# Editing an antibody Fv against a Pseudomonas DUF1652 protein

The site on this Pseudomonas DUF1652 domain-containing protein poses a mixed chemical problem. Its helices and neighboring loops present hydrophobic side chains alongside serines, asparagines and arginines, so a binder must cover nonpolar surface without leaving polar groups buried and unpaired. All structures and binding changes here come from computational prediction, not from the lab.

Target sequence: MFLSALELRNIIESSFLPKRCQCTLTPELSMTIKVYSDRETDHLDLIKTGIDAKHLNGCREINELITELREDMQKRADVQPLHPDRKAL

Starting Fv: VH: QVQLVESGGNVVQPGRSLRLSCTASGFTFELYNMHWVRQAPDKGLEWVAIIIHFSGEKFYADSVKGRFTISRDNSKDTLYLQMNSLRAEDTAVYYCAKEDYTESASGHMNVWGQGTTVTVSS VL: DIQMTQSPSTLSASVGDRVTITCRASQSISDFLAWYQQKPGKAPKLLIYKASSLQSGVPSRFSGSGSGTEFTLTISGLQPDDFATYYCQQQFGLGTFGQGTKVEIK

Folding the sequences together gives this model.
């Protein structure tokens, strides 16, 4: 299986529906993922930076990342909103 | 060649159950969100259900919630729709559809099957 | 629960005409809107995604515009192959469709 960087980002973004997600990737393959609230405009439910995308080359690795992110997002849904860079409340 | 083929459509009585299948080929099935969309005779398109890749989360139109279950078997590259407690208004051609990620993650569906016909009549 | 309303329901036009189909959302959907074409007995075909992006292989006479709650599909120079039913679909949430617009030969 072969995935372009654009396809990889789009696959990750689509995994958080109905929430909107922005996935960005540096030339050094450092990935940032932002998942926006579906309840409040411009609020983040999750931000994860510094993800090493060099090893996201198969379904297993992508699935493991998405699973971790969804678990982290669920844990944060039980507490205060994220840090000010993620619009704390 | 990317292809989706639906099967399992039939004529059934109200209150009965039916399971539709959609067999995928030509792409890595487990990487994609998959949808069911239906179209009643001489009517418009109605979105029915989605299953999210990897997480397996499932979402339904209000008209089918509690009666229909979407599922997938990634080892068989197959999408399913289990339809219980069928009603006359469920009569439609049922399409499966694949999201596209080549340019954007906008949720658009670039590949559709040919459809399978479900008729619910007494 | 995002409702999509298309207008008109039916449109009569001649080859060469410029036709415009409108789609309105019950709430802002940003630019998350797709347009599909469907001919009788066939599955829908994607024309436009993300409000204005043309799908590969779709003729350039098709164009889309809009954001927020108001969107248009325009066919510039209608061809015989374009007589069909057109659907918008919001993609901000879980993908509800408009009721369709049938474009018929005059």
């Amino acid at each position: 299986m072969f995935l372009s960087a654009l396809e990889l980002r789009n696959i990750i973004e689509s995994s958080f529906l109905p929430k909107r997600c922005q996935c960005t990737l540096t030339p050094e393959l450092s990935m940032t993922i932002k998942v926006y609230s579906d309840r409040e405009t411009d609020h983040l439910d999750l931000i994860k930076t510094g993800i090493d995308a060099k090893h996201l080359n198969g379904c297993r690795e992508i699935n493991e990342l998405i699973t971790e992110l969804r678990e982290d997002m669920q844990k944060r849904a039980d507490v205060q909103p994220l840090h000010p860079d993620r619009k704390a409340l | 060649q990317v292809q989706l083929v639906e099967s399992g459509g039939n004529v059934v009585q109200p209150g009965r159950s039916l399971r539709l299948s959609c067999t995928a080929s030509g792409f890595t099935f487990e990487l994609y969100n998959m949808h069911w969309v239906r179209q009643a005779p001489d009517k418009g398109l109605e979105w029915v259900a989605i299953i999210i890749h990897f997480s397996g989360e499932k979402f339904y139109a209000d008209s089918v919630k509690g009666r229909f279950t979407i599922s997938r078997d990634n080892s068989k590259d197959t999408l399913y729709l289990q339809m219980n407690s069928l009603r006359a208004e469920d009569t439609a051609v049922y399409y499966c559809a694949k999201e596209d990620y080549t340019e954007s993650a906008s949720g658009h569906m670039n590949v559709w099957g040919q459809g399978t016909t479900v008729t619910v009549s007494s | 629960d995002i409702q999509m309303t298309q207008s008109p329901s039916t449109l009569s036009a001649s080859v060469g005409d410029r036709v415009t189909i409108t789609c309105r959302a019950s709430q802002s959907i940003s630019d998350f809107l797709a347009w599909y074409q469907q001919k009788p007995g066939k599955a829908p075909k994607l024309l436009i995604y993300k409000a204005s992006s043309l799908q590969s292989g779709v003729p350039s006479r098709f164009s889309g515009s809009g954001s927020g709650t108001e969107f248009t599909l325009t066919i510039s120079g209608l061809q015989p192959d374009d007589f069909a039913t057109y659907y918008c679909q919001q993609q901000f949430g879980l993908g509800t469709f408009g009721q369709g617009t049938k474009v018929e030969i005059k």

Numbering is sequential along each chain. Each mutant is made from, and compared with, the best design so far, called the baseline.

## 1. Heavy-chain Glu99 to Ser

Heavy-chain Glu99, in CDR-H3, only grazes target Ser14 and Leu17. If we introduce Ser here, the prediction is much looser binding. The mutant has no reliable pose, and such marginal contacts do not explain the loss. The glutamate may help shape its own loop.

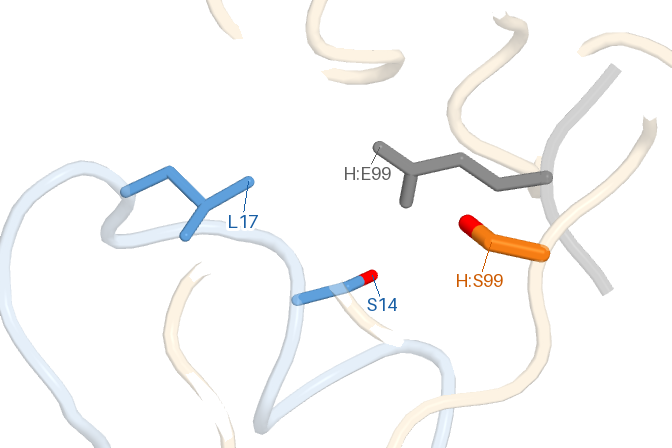
Heavy-chain Glu99 to Ser near target Ser14 and Leu17, with the old side chain gray, the new one orange and target residues blue. Each close-up shows one of several predicted models, with close polar atoms joined by dashes; the text goes by what most predictions agree on, which may be fewer bonds.

## 2. Heavy-chain Ser55 to Lys

Heavy-chain Ser55, in CDR-H2, rests against target Arg70. The Lys mutant looks like a step backward in predicted binding, and its placement on the target is uncertain. Lysine would bring a long, positive side chain next to an arginine, so repulsion or crowding is plausible.

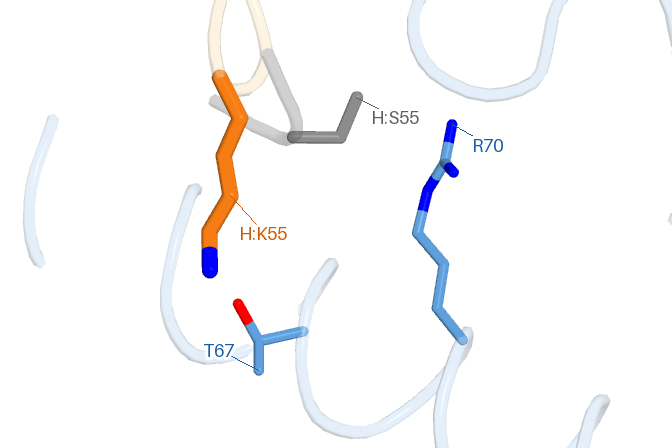
Heavy-chain Ser55 to Lys, with target Thr67 and Arg70.

## 3. Heavy-chain Leu31 to Phe and Phe59 to Leu

Heavy-chain Leu31, in CDR-H1, packs against target Met1, Leu3, Ile11 and Cys59, while heavy-chain Phe59, in CDR-H2, meets target Pro18. Together the edits may render the binder far less potent than the baseline, according to the prediction. No dependable pose emerges. A ring could overfill the space around heavy-chain position 31, and leucine may cover the proline less well, but this mutant cannot separate the two effects.

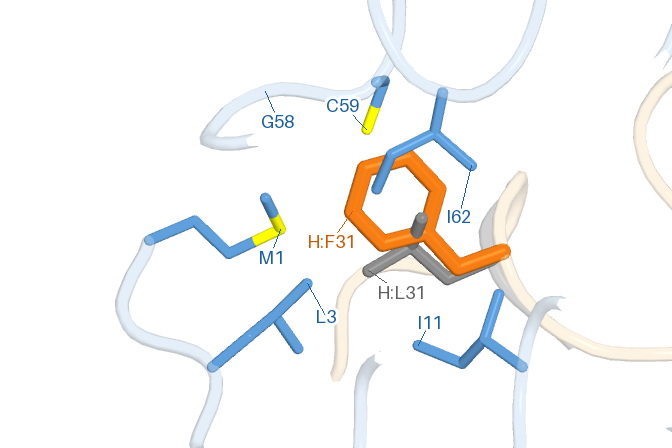
Heavy-chain Leu31 to Phe, overlaid on the baseline pose, with target Met1, Leu3, Ile11 and Cys59.

## 4. Light-chain Phe32 to Arg

Light-chain Phe32, in CDR-L1, lies against target Arg20. As far as predicted binding goes, Arg here is strongly detrimental, and the complex cannot be modelled with confidence. An aromatic face is a good partner for arginine, and the edit probably trades that attraction for repulsion between like charges.

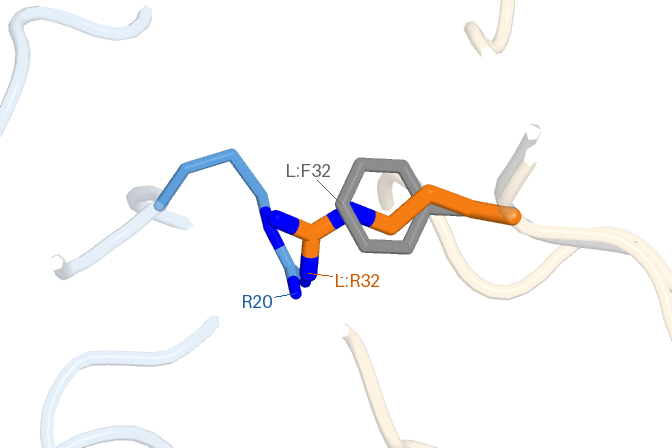
Light-chain Phe32 to Arg, overlaid on the baseline pose, with target Arg20.

## 5. Light-chain Phe92 to Pro

Light-chain Phe92, in CDR-L3, makes only glancing contact with target Pro18 and Arg20. With Pro introduced, we see much weaker predicted binding and no settled pose. Proline removes both the aromatic ring and the backbone NH, and it may distort the loop facing these target residues.

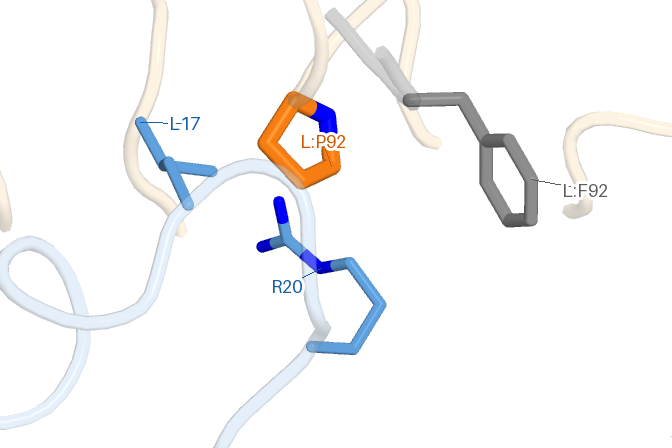
Light-chain Phe92 to Pro, overlaid on the baseline pose, with target Leu17 and Arg20.

## 6. Light-chain Gln91 to Arg and Phe92 to Val

Light-chain Gln91 brushes target Arg20, and its neighbor Phe92 brushes target Pro18 and Arg20. The double mutant looks like a large setback in predicted binding, with no trustworthy pose. Added positive charge near the target arginine and loss of the ring are both possible causes, and neither is isolated.

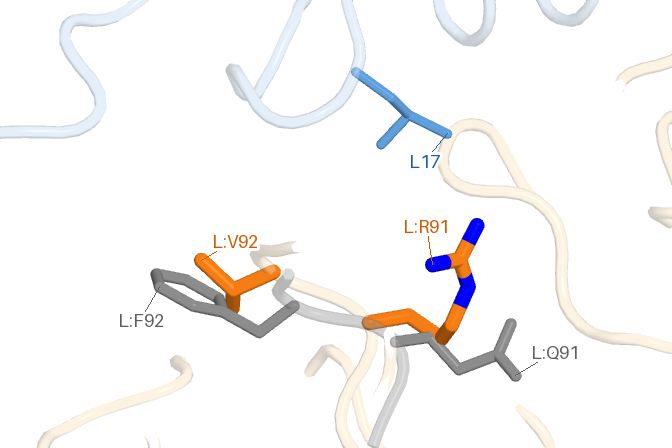
Light-chain Gln91 to Arg and Phe92 to Val, with target Leu17.

## 7. Heavy-chain His53 to Asn

Heavy-chain His53, in CDR-H2, packs against target Ile11 and Ser15, hydrogen-bonds to both their backbones, and also bonds to target Ser14. Asn is predicted to make the binder more potent, and this mutant becomes the baseline.

The asparagine retains only packing against target Ser15, so the contacts do not account for the gain. A smaller polar side chain may sit against the helix with less strain.

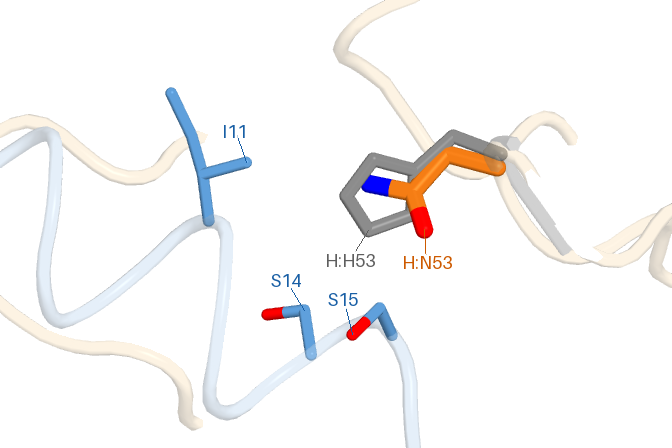
Heavy-chain His53 to Asn, with target Ile11, Ser14 and Ser15.

## 8. Heavy-chain His108 to Asn

Heavy-chain His108, in CDR-H3, has no consistent contact with the target. For predicted binding, Asn here is detrimental.

The asparagine also stays out of contact, but other residues shift. Light-chain Gln91 gains a backbone hydrogen bond to target Arg20, and light-chain Leu94 gains packing against target Pro18. Heavy-chain Leu31 loses target Leu3, and heavy-chain Ala105 loses its backbone hydrogen bond to target Asn10. The effect is probably indirect, through loop positioning.

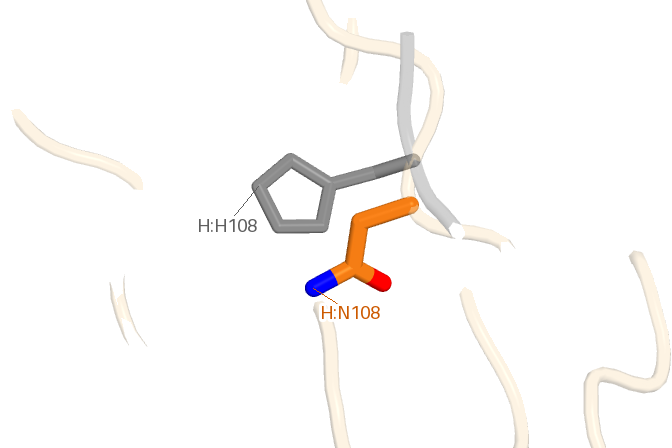
Heavy-chain His108 to Asn, with no target residue close enough to draw.

## 9. Heavy-chain Leu31 to Thr and Ala105 to Lys

In the current baseline, heavy-chain Leu31 contacts target Leu3, Ile11 and Cys59. Heavy-chain Ala105, in CDR-H3, packs against target Asn10 and bonds to it through the backbone. If we introduce both edits, predicted binding is far looser, and the pose becomes unreliable. Threonine offers the hydrophobic patch less nonpolar surface, while lysine adds bulk and charge against the helix. Either could be responsible.

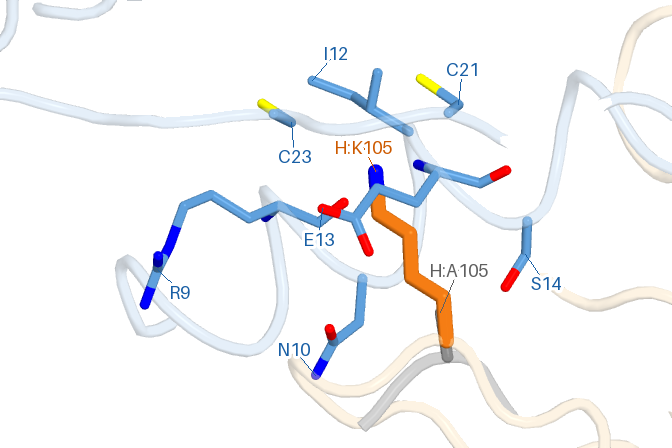
Heavy-chain Ala105 to Lys, overlaid on the baseline pose, with target Arg9, Asn10, Glu13 and Ser14.

## 10. Heavy-chain Phe59 to Leu

Heavy-chain Phe59, which packs against target Pro18, is now edited alone. The Leu mutant looks like a step down in predicted affinity.

Leucine still reaches the proline, and heavy-chain Tyr32 gains a hydrogen bond to target Glu7, but these are not enough. A flat aromatic face probably suits the proline ring better than a branched chain does. This edit may therefore explain part of the predicted loss in mutant 3.

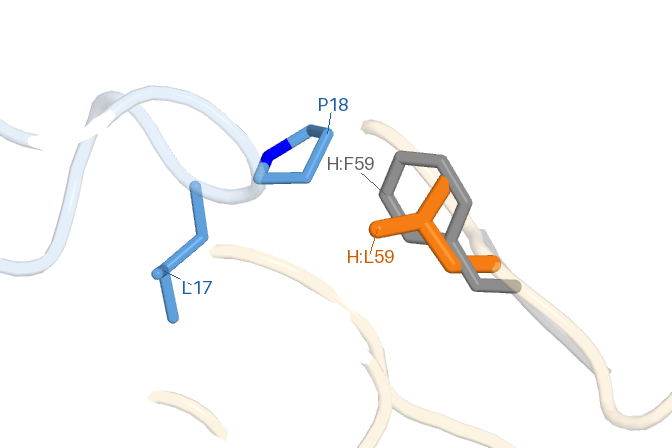
Heavy-chain Phe59 to Leu, with target Leu17 and Pro18.

## 11. Heavy-chain Ala105 to Pro and light-chain Phe92 to Tyr

Heavy-chain Ala105 holds target Asn10 through packing and a backbone hydrogen bond, while light-chain Phe92 has no stable target contact in this baseline. The pair is expected to render the binder more potent, and both edits are carried forward.

Light-chain Tyr92 packs against target Arg20 and forms a backbone hydrogen bond with it. Heavy-chain Pro105 only skims target Leu6, Asn10 and Glu13. Elsewhere, heavy-chain Thr102 picks up target Glu7, and light-chain Leu94 picks up target Pro18. Tyrosine may pair well with the arginine, and proline may stiffen CDR-H3, but neither can be credited alone.

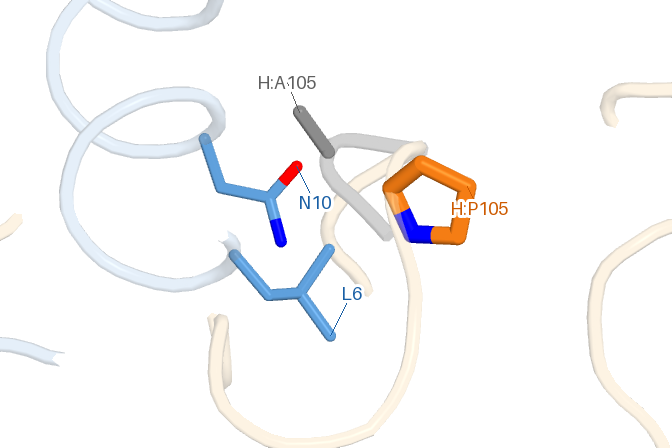
Heavy-chain Ala105 to Pro, with the previous binder overlaid on the new pose beside target Leu6 and Asn10.

## 12. Heavy-chain His108 to Asn on the updated baseline

Heavy-chain His108 still makes no lasting target contact. In terms of modelled binding, Asn is again unfavorable.

The new side chain does not engage the target either. Light-chain Phe32 loses its packing against target Arg20, and light-chain Tyr92 loses its backbone hydrogen bond to that residue. A setback in two backgrounds suggests that the histidine supports the binding loops from behind.

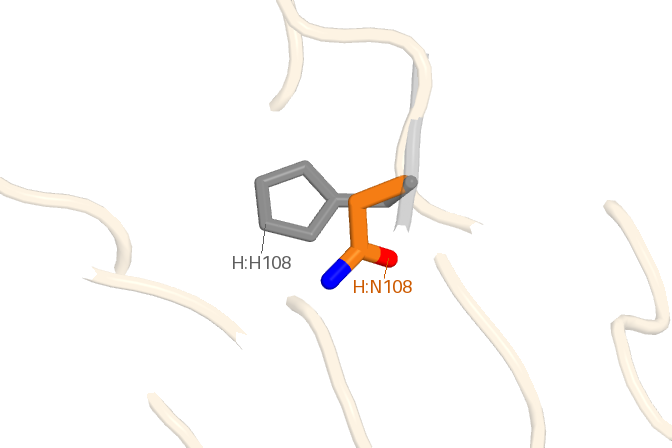
Heavy-chain His108 to Asn, with no target residue within drawing range.

## 13. Heavy-chain Thr28 to Arg and Glu103 to Asp

Heavy-chain Thr28, in CDR-H1, contacts target Met1, and heavy-chain Glu103, in CDR-H3, grazes target Leu6. With both edits introduced, we see a steep drop in predicted binding.

Neither new residue keeps a regular target contact. Heavy-chain Phe54 gains target Cys59, but heavy-chain Asn53 loses its packing and the hydrogen bond it has by now formed with target Ser15. The salt bridge from heavy-chain Glu57 to target Arg70 also disappears. These changes in CDR-H2 suggest that the binder shifts, though either edit could be the cause.

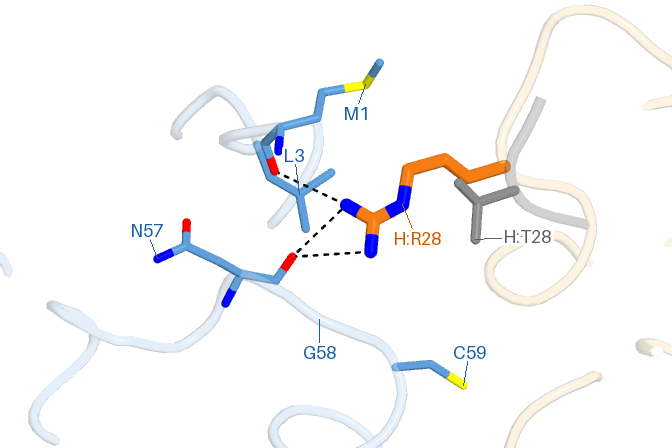
Heavy-chain Thr28 to Arg, with target Met1, Leu3 and Cys59.

## 14. Heavy-chain Tyr101 to Ile

Heavy-chain Tyr101, in CDR-H3, packs against target Glu7, Asn10, Ile11 and Ser14. It also hydrogen-bonds to that serine and, through the backbone, to the asparagine. The Ile mutant looks like an improvement in predicted binding and becomes the baseline.

Isoleucine keeps the backbone bond to target Asn10 and the packing against target Glu7 and Ile11, while giving up target Ser14. A compact aliphatic group may fit beside the target isoleucine well enough to outweigh the lost hydrogen bond.

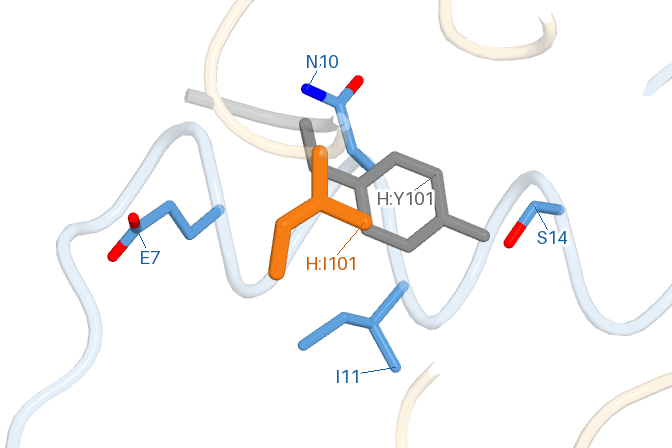
Heavy-chain Tyr101 to Ile, with target Glu7, Asn10, Ile11 and Ser14.

## 15. Heavy-chain Gly107 to Val

Heavy-chain Gly107, in CDR-H3, has no persistent target contact. Val is predicted to leave the binder less potent than the baseline.

The valine does pack against target Leu17, so the added contact evidently fails to cover some other cost. Glycine may permit a backbone shape that a branched residue cannot easily adopt.

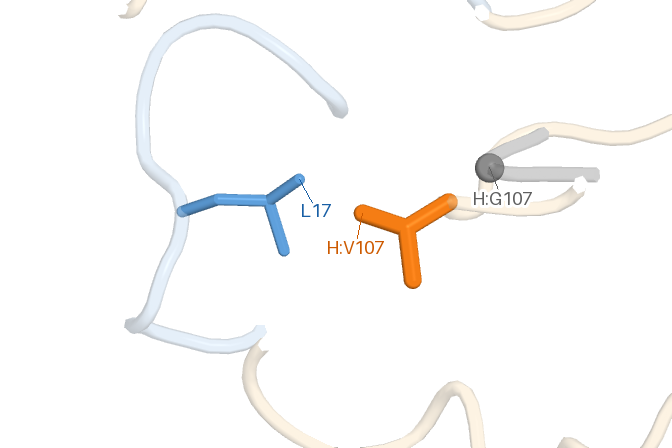
Heavy-chain Gly107 to Val, with target Leu17.

## The best design

Mutant 14 is the best overall. It carries heavy-chain His53 to Asn, Tyr101 to Ile and Ala105 to Pro, plus light-chain Phe92 to Tyr. It is predicted to bind far better than the starting Fv, with a confidently modelled interface.

Final Fv: VH: QVQLVESGGNVVQPGRSLRLSCTASGFTFELYNMHWVRQAPDKGLEWVAIIINFSGEKFYADSVKGRFTISRDNSKDTLYLQMNSLRAEDTAVYYCAKEDITESPSGHMNVWGQGTTVTVSS VL: DIQMTQSPSTLSASVGDRVTITCRASQSISDFLAWYQQKPGKAPKLLIYKASSLQSGVPSRFSGSGSGTEFTLTISGLQPDDFATYYCQQQYGLGTFGQGTKVEIK

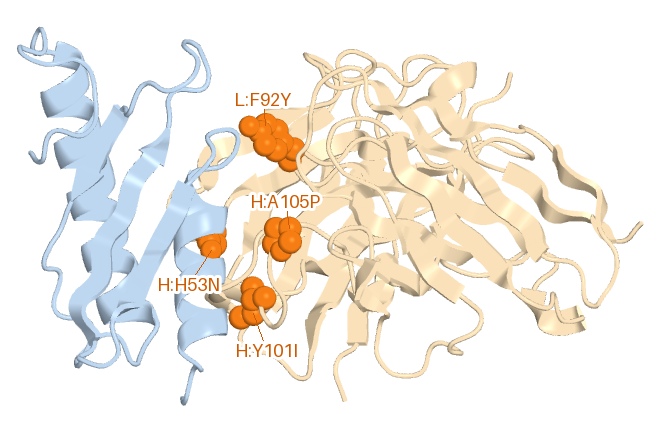
The final complex, with the target pale blue, the binder pale orange and side chains that differ from the start as orange spheres.

## What this target wants

The predictions favor nonpolar coverage around target Ile11, supplied by heavy-chain Leu31, Phe54 and Ile101. The leucine also reaches target Met1 and Cys59, and the phenylalanine reaches target Ile62, Asn63 and Ile66. Small polar residues suit the helix serines, with heavy-chain Asn33 bonding to the backbone of target Ser14 and heavy-chain Asn53 to target Ser15. Target Asn10 takes backbone hydrogen bonds from heavy-chain Ile101 and Glu103.

Along the target loop, aromatic rings are favored: heavy-chain Phe59 against target Pro18, and light-chain Phe32 and Tyr92 against target Arg20. Target Arg70 pairs with acidic heavy-chain Glu57 and the small heavy-chain Ser55.

The predictions argue against positive charge near either target arginine and against removing those rings. They also favor keeping heavy-chain Glu99, Gly107 and His108, which hardly contact the target but probably help position the residues that do.